Engineer: This site on Peptidase M23 from Flavobacterium is mostly helical, with small and oily side chains set among charged ones. How does a binder cover the former while accommodating the latter? We start from a 63-residue minibinder.

Target: MKKSILLSAVALCFSLSFSSCKNNEEKLKDAQKDMIQAQKKLIKAESESMREYDNFRMKISKKITDNELAIADLKIKAIDGTMSQKQKFNAQVEKLEIKNMELKQTLDAYGTYNADTWDAFKKDIDARTAALEKDFEAINRK

Starting binder: SPDDDGEGGTPAQRVRRMKRTVRNAMRAYLALIRRVLREEGSPAAARRLRRIEREFARLEAAL

Folding the sequences together gives this model.
Amino acid sequence: MKKSILLSAVALCFSLSFSSCKNNEEKLKDAQKDMIQAQKKLIKAESESMREYDNFRMKISKKITDNELAIADLKIKAIDGTMSQKQKFNAQVEKLEIKNMELKQTLDAYGTYNADTWDAFKKDIDARTAALEKDFEAINRK
Amino acid sequence: SPDDDGEGGTPAQRVRRMKRTVRNAMRAYLALIRRVLREEGSPAAARRLRRIEREFARLEAAL
């Protein structure tokens, strides 16, 4: 993890000596300290946000893999019924497969983590995952 | 608030809040630097202030 903002600010202050009274020197040191503390809090918040990103991707990747296995099982399942009922079942399985593939593509296409876009992306993936779970429940109910 | 350590909200929301805190702290530091160098009033102090202002703008834009 690169701390370039903090290092740049410190380097700037170090390279620029100020001719000032003792009171101003103390105020400048206090303001610098506040800036460094704020940067430390930002770095911590960024680390926590990255951990959430990693955990979420792992969770969704597992669900996608589990769905792939469930779809494979559905494809070899023999169902009783008319030709029309069998065709409808196969179409439903194909729809599940397409949705699961699209979910995987969307997850994989999200590039480098970006805190400005992450909440919206997570909400979209959660909604699509939930919708797909309901589709699996519906097909298995028969 | 300035006293809030940022425990509320999603991790991404906390990042945005902490960026605002850093931005505010940088602006406060720059304001003090401006005051000190303008009180000095020399051409050298003016050149130093312009250089510092450029660097702070670059740092703020990188947040």
């Amino acid at each position: 993890m690169k701390k370039s903002i903090l290092l740049s600010a410190v380097a700037l202050c170090f390279s620029l000596s100020f001719s000032s009274c003792k009171n101003n020197e103390e105020k400048l040191k206090d303001a610098q300290k506040d800036m460094i503390q704020a940067q430390k809090k930002l770095i911590k918040a960024e680390s926590e946000s990255m951990r959430e990103y990693d955990n979420f991707r792992m969770k969704i990747s597992k669900k996608i893999t589990d769905n792939e296995l469930a779809i494979a099982d559905l494809k070899i399942k023999a169902i009783d019924g008319t030709m029309s009922q069998k065709q409808k079942f196969n179409a439903q399985v194909e729809k599940l497969e397409i949705k699961n593939m699209e979910l995987k593509q969307t997850l994989d296409a999200y590039g480098t983590y970006n805190a400005d876009t992450w909440d919206a992306f997570k909400k979209d993936i959660d909604a699509r995952t939930a919708a797909l779970e309901k589709d699996f429940e519906a097909i298995n109910r028969k | 608030s300035p006293d809030d350590d940022g425990e509320g909200g999603t991790p991404a929301q906390r990042v945005r809040r902490m960026k605002r805190t850093v931005r505010n702290a940088m602006r406060a530091y720059l304001a003090l630097i401006r005051r000190v160098l303008r009180e000095e009033g020399s051409p050298a102090a003016a050149r130093r202030l312009r250089r510092i202002e450029r660097e702070f703008a670059r740092l703020e834009a990188a947040l």

Analyst: Its first helix lies along the target from Asn24 to Glu52 and reaches a loop around Ala115, while its second meets the target's N-terminal stretch. All structures and binding outcomes here are computed, not measured. Each variant is compared with the reference, the best design so far.

Engineer: What does Leu59 to Arg do in the binder's second helix?

Analyst: Predicted binding is about unchanged. Leucine rests against the target's Ile5 and Ser8, whereas arginine meets Leu12. The starting design remains the reference.

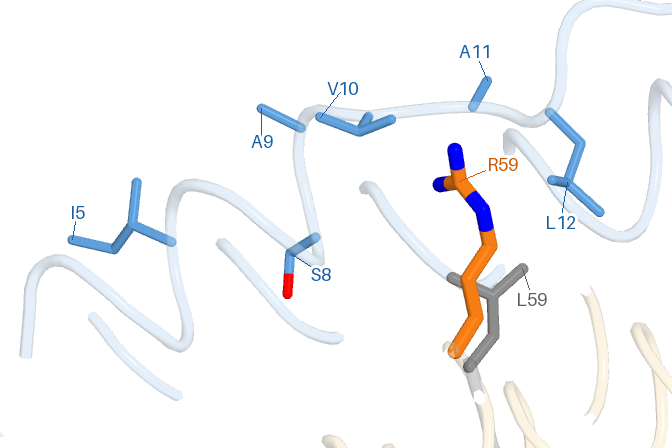
Leu59 to Arg near target Ile5, Ser8 and Leu12, with the old side chain gray, the new one orange and target residues blue. Each close-up shows one of several predicted models, with close polar atoms joined by dashes; some don't hold up in repeat predictions, and the text doesn't count them.

Engineer: And Arg16 to Leu, in the first helix?

Analyst: That is predicted to boost binding. Arginine forms a salt bridge with the target's Asp119 and a hydrogen bond to the Ala115 backbone. Leucine gives up both and packs against Ala115 and Asp116. Nonpolar cover may be worth more here than polar bonds that compete with water. This becomes the reference.

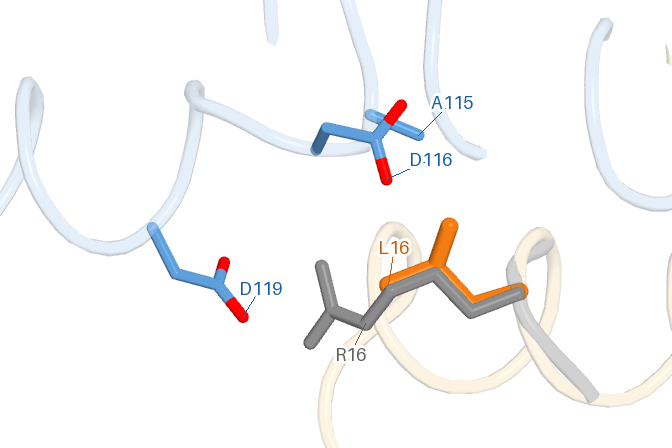
Arg16 to Leu beside target Ala115, Asp116 and Asp119.

Engineer: What about its neighbor, Val15 to Ser?

Analyst: The variant is predicted to bind more weakly. Valine touches the target's Ala45, Glu46 and Ala115, bridging helix and loop, while serine reaches only Ala45. The smaller, polar side chain probably leaves that junction underfilled, so valine stays.

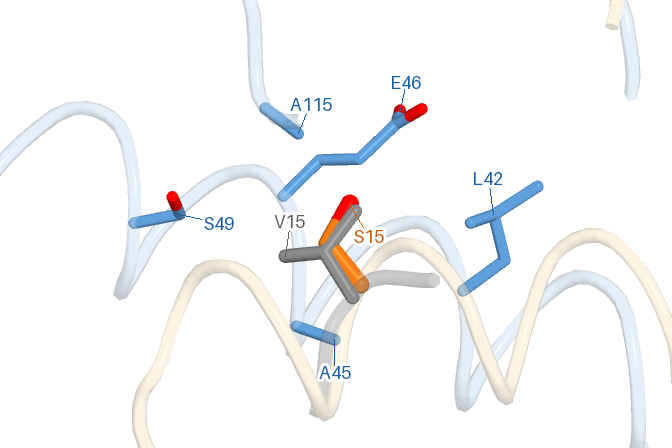
Val15 to Ser among target Ala45, Glu46 and Ala115.

Engineer: Farther along that helix, how does Tyr29 to Phe fare?

Analyst: It is an equivalent predicted binder, and tyrosine stays. Phenylalanine keeps the contacts with target Cys13, Leu28, Ala31, Gln32 and Met35, losing only the target's Leu16. The hydroxyl seems dispensable.

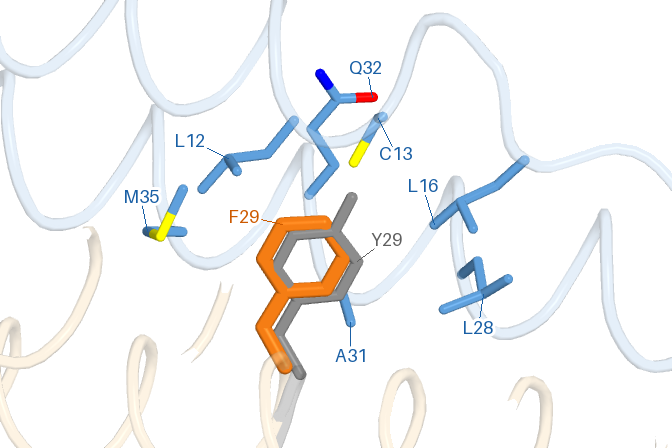
Tyr29 to Phe against target Leu28, Ala31, Gln32 and Met35.

Engineer: Suppose the binder's Leu16 goes to Asn?

Analyst: That is predicted to diminish binding. Asparagine hydrogen-bonds to target Asp116 but loses leucine's packing on Ala115 and Asp116. Again a polar bond seems a poor exchange for nonpolar contact, and leucine is retained.

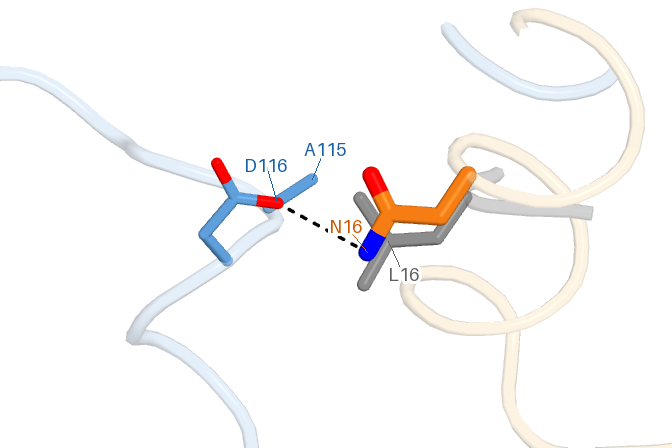
Leu16 to Asn beside target Ala115 and Asp116.

Engineer: What happens with Tyr29 to Leu?

Analyst: Predicted binding holds level, so the reference stands. Of tyrosine's target partners, leucine keeps only Cys13 and Ala31. Despite its broad footprint, the ring is apparently not essential.

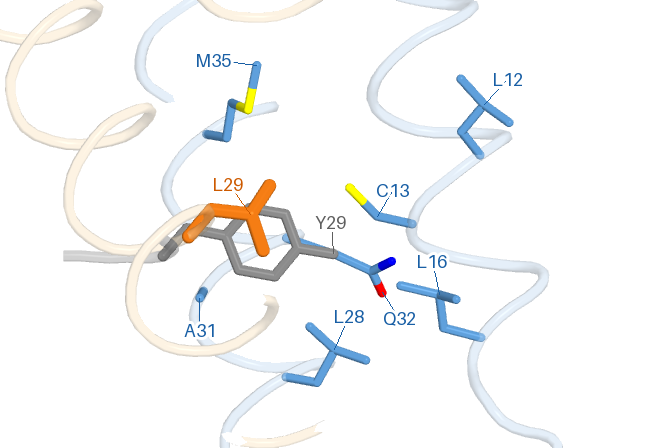
Tyr29 to Leu near target Cys13, Leu28, Ala31 and Met35.

Engineer: And Leu16 to Tyr together with Tyr29 to Lys?

Analyst: This is a far poorer predicted binder, and it is dropped. The complex has no reliable modelled arrangement, so there are no new contacts to read. Tyrosine might crowd the target loop, or lysine might put charge on an oily patch, but the effects cannot be separated.

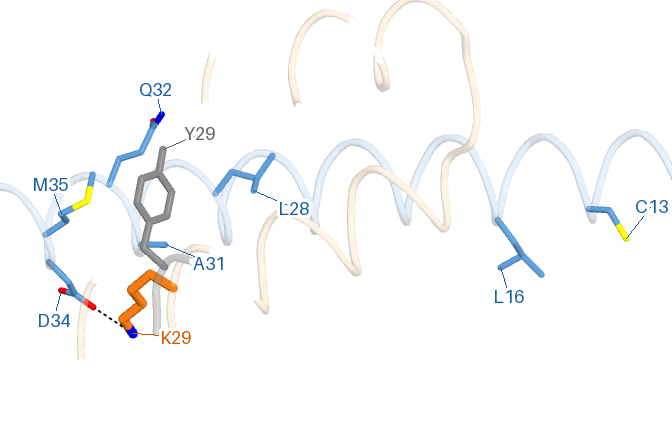
Tyr29 to Lys, one of the paired replacements, with target Leu28, Ala31 and Met35.

Engineer: What about Ala62 to Ile, near the binder's C-terminus?

Analyst: No real change in binding is predicted. Alanine grazes target Met1 and Ile5, and isoleucine grazes Met1 and Lys2. The added bulk finds little to hold and is not kept.

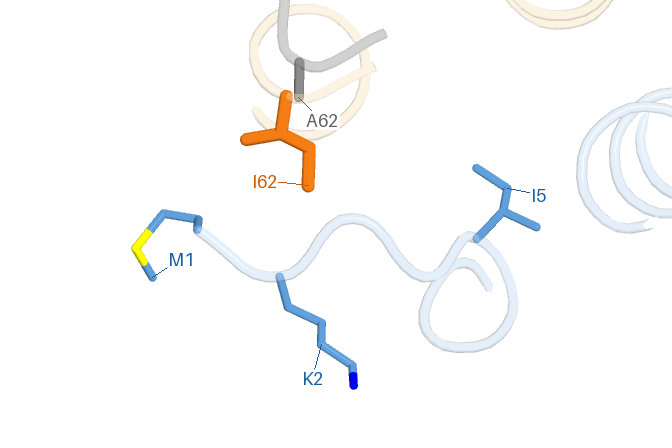
Ala62 to Ile near target Met1, Lys2 and Ile5.

Engineer: How about Met18 to Arg with Leu59 to Arg?

Analyst: The pair is predicted to bind more tightly and becomes the reference. Arg18 packs on target Lys41 and Leu42 as methionine does, despite bringing positive charge near Lys41. Arg59 leaves Ile5 and Ser8 and only brushes Lys3. The binder's Ala12 also gains a backbone hydrogen bond to target Ser49. These contacts don't clearly explain the gain. Arg59 alone is neutral in the starting design, but Arg18 never appears alone, so the credit belongs to the pair.

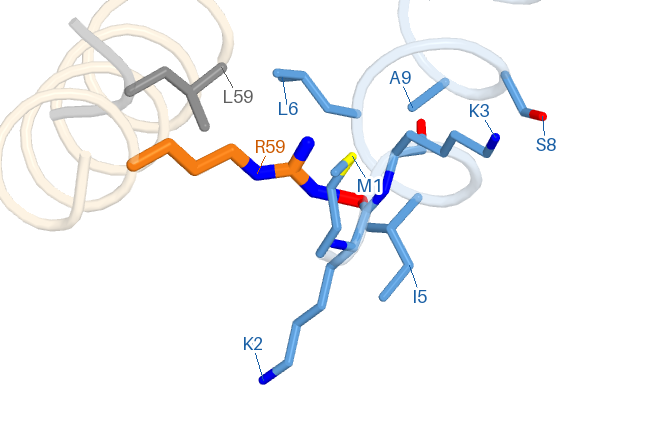
Leu59 to Arg, one of the paired replacements, near target Lys3, Ile5 and Ser8.

Engineer: What do Ala28 to Val and Leu32 to Gln do?

Analyst: Together they leave predicted binding much the same and are not adopted. Valine just reaches target Ala31, where alanine has no steady contact. Glutamine lies against target Lys27 and Leu28 as leucine does, suggesting that this spot tolerates a polar tip.

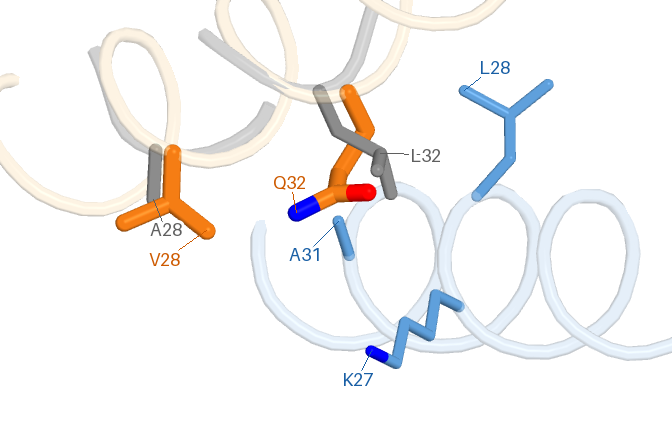
Leu32 to Gln and Ala28 to Val facing target Lys27, Leu28 and Ala31.

Engineer: And Glu39 to Asp, at the end of the first helix?

Analyst: It is predicted to bind about equally well. Glutamate only skims target Asn24, and the shorter aspartate has no lasting contact, so little seems at stake. The reference stands.

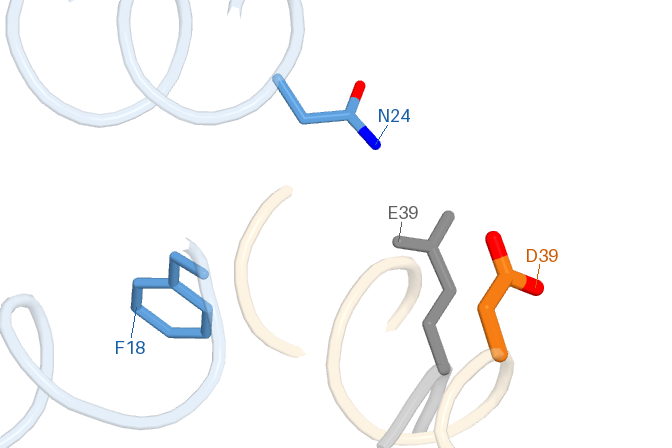
Glu39 to Asp near target Phe18 and Asn24.

Engineer: Next door, Glu40 to Asp?

Analyst: Predicted binding stays similar, and glutamate remains. Aspartate meets target Phe18 where glutamate has no steady partner, but a new contact need not be a useful one.

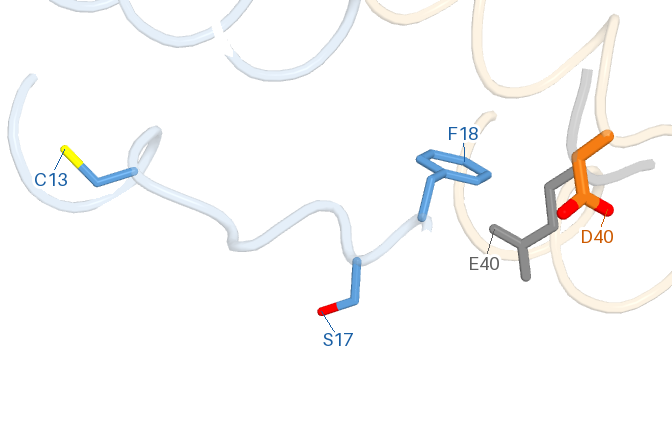
Glu40 to Asp near target Cys13, Ser17 and Phe18.

Engineer: What if Thr21 to Ile accompanies Tyr29 to Phe?

Analyst: That is a comparable predicted binder, so neither is kept. Isoleucine, like threonine, hardly reaches target Ala38. Phenylalanine preserves the ring's packing and adds target Cys13, without evident benefit.

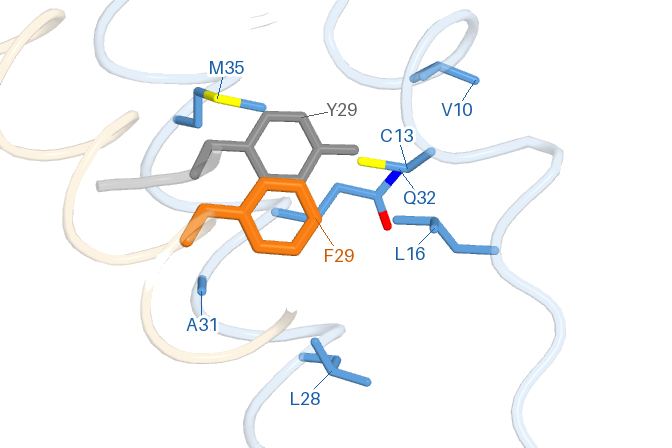
Tyr29 to Phe, one of the paired replacements, among target Cys13, Leu28 and Met35.

Engineer: How does Val22 to Leu fare, in the middle of the interface?

Analyst: It neither boosts nor diminishes predicted binding appreciably. Leucine keeps target Ala38 and Gln39 but loses Leu42. Either aliphatic side chain seems adequate, and valine stays.

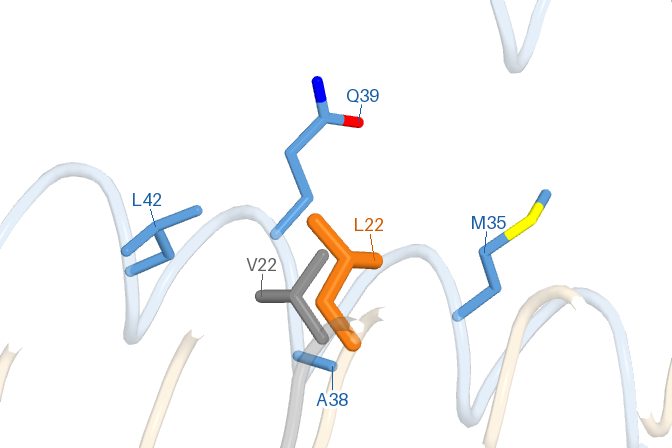
Val22 to Leu facing target Ala38, Gln39 and Leu42.

Engineer: And Tyr29 to Ala with Leu63 to Arg?

Analyst: The combination is predicted to diminish binding and is set aside. Alanine keeps only target Met35, giving up Leu28, Ala31 and Gln32, and the binder's Met26 loses Met35. Arg63 loses leucine's faint touch on target Leu42. Reduced packing around position 29 is a plausible cause, though neither replacement is isolated.

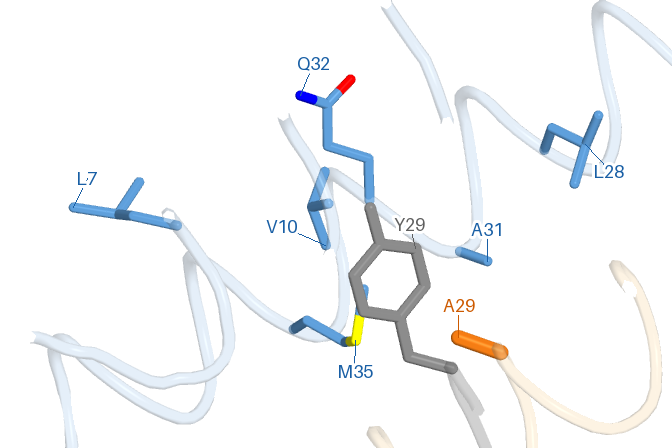
Tyr29 to Ala, one of the paired replacements, opposite target Leu28, Ala31, Gln32 and Met35.

Engineer: What about Thr21 to Glu with Tyr29 to Leu?

Analyst: Predicted binding is on a par with the reference, which stands. Glutamate remains at the fringe of target Ala38. Leucine loses target Leu28 and Gln32 but keeps Ala31 and Met35 and adds Cys13, which apparently suffices.

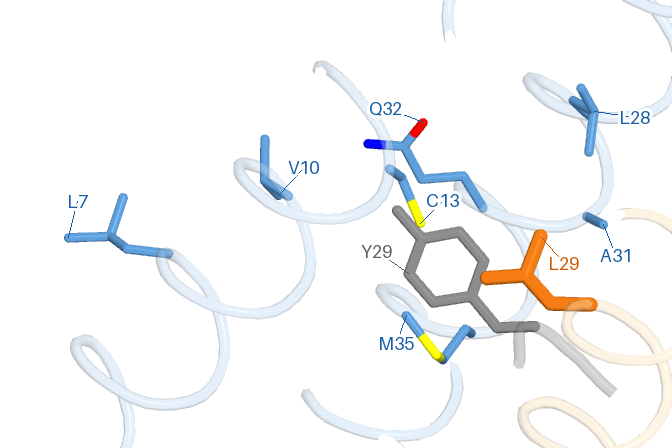
Tyr29 to Leu, one of the paired replacements, near target Cys13, Ala31 and Met35.

Engineer: What does Glu39 to Ala do?

Analyst: It has little predicted effect on binding and is not retained. The light touch on target Asn24 disappears, as with aspartate, and the negative charge seems unnecessary too.

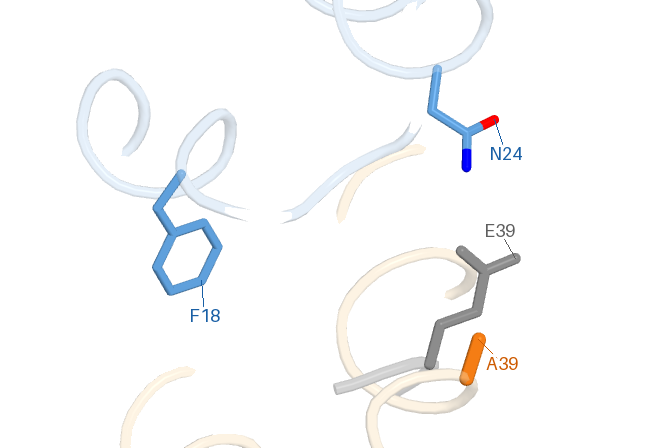
Glu39 to Ala near target Phe18 and Asn24.

Engineer: And Leu16 to Arg with Tyr29 to Phe?

Analyst: This variant is predicted to bind more weakly, so the reference holds. Arginine hydrogen-bonds to the target's Ala115 backbone but loses leucine's packing on the loop, while phenylalanine keeps tyrosine's contacts. Since Phe29 is neutral elsewhere, position 16 is the likely cause.

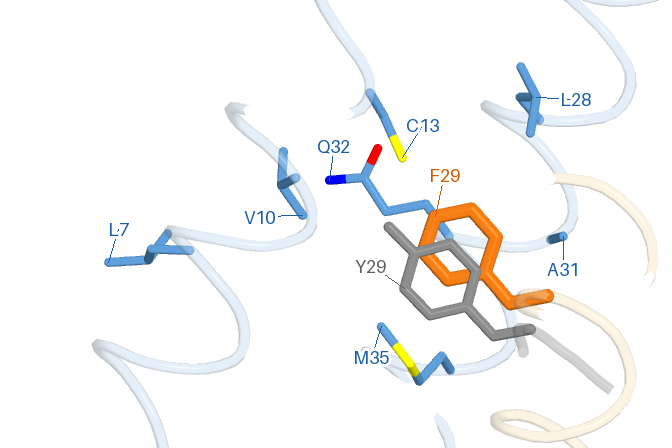
Tyr29 to Phe, one of the paired replacements, against target Leu28, Ala31 and Met35.

Engineer: How about Val22 to Leu with Leu32 to Gln?

Analyst: They yield a similar predicted binder and are not carried forward. Leu22 again loses target Leu42, while Gln32 keeps Lys27 and Leu28 and adds Ala31. The bond from binder Ala12 to target Ser49 disappears, as in several other neutral variants, so it seems not to be decisive.

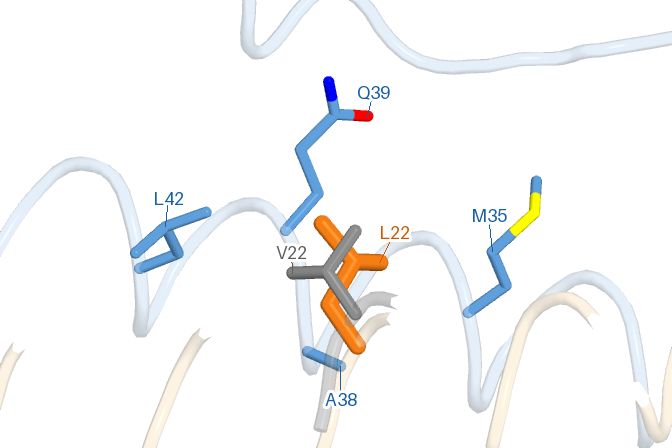
Val22 to Leu, one of the paired replacements, beside target Ala38, Gln39 and Leu42.

Engineer: Which design is best overall?

Analyst: The one carrying Arg16 to Leu, Met18 to Arg and Leu59 to Arg. It is predicted to bind far more tightly than the start, with a confidently modelled interface.

Final binder: SPDDDGEGGTPAQRVLRRKRTVRNAMRAYLALIRRVLREEGSPAAARRLRRIEREFARREAAL

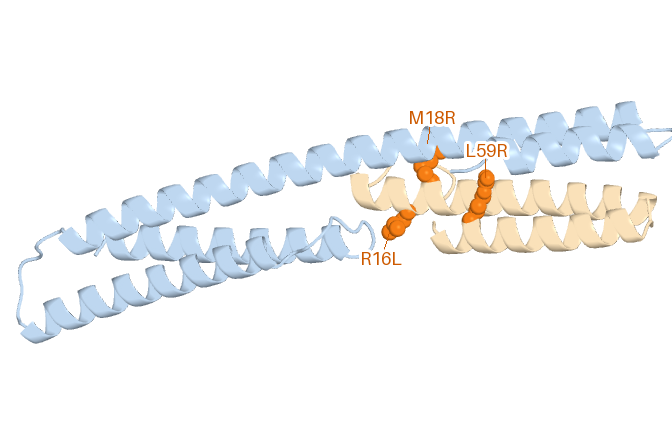
The whole final complex, with the target pale blue, the binder pale orange and side chains differing from the start as orange spheres.

Engineer: So what does this target want from a binder?

Analyst: The predictions favor nonpolar packing along the binder's first helix. The clearest preferences are Leu16 against the target's Ala115 and Asp116, and Val15 between that loop and Ala45 and Glu46. Position 22 takes valine or leucine opposite target Ala38 and Gln39. Position 29 takes tyrosine, phenylalanine or leucine near target Ala31 and Met35. Arg18 and Arg59 are favored as a pair, while the replacements at 21, 28, 32, 39, 40 and 62 make little difference.

The predictions argue against serine at 15 and against arginine or asparagine at 16, even though those two offer hydrogen bonds. They also disfavor Tyr16 with Lys29, and Ala29 with Arg63, though only as combinations.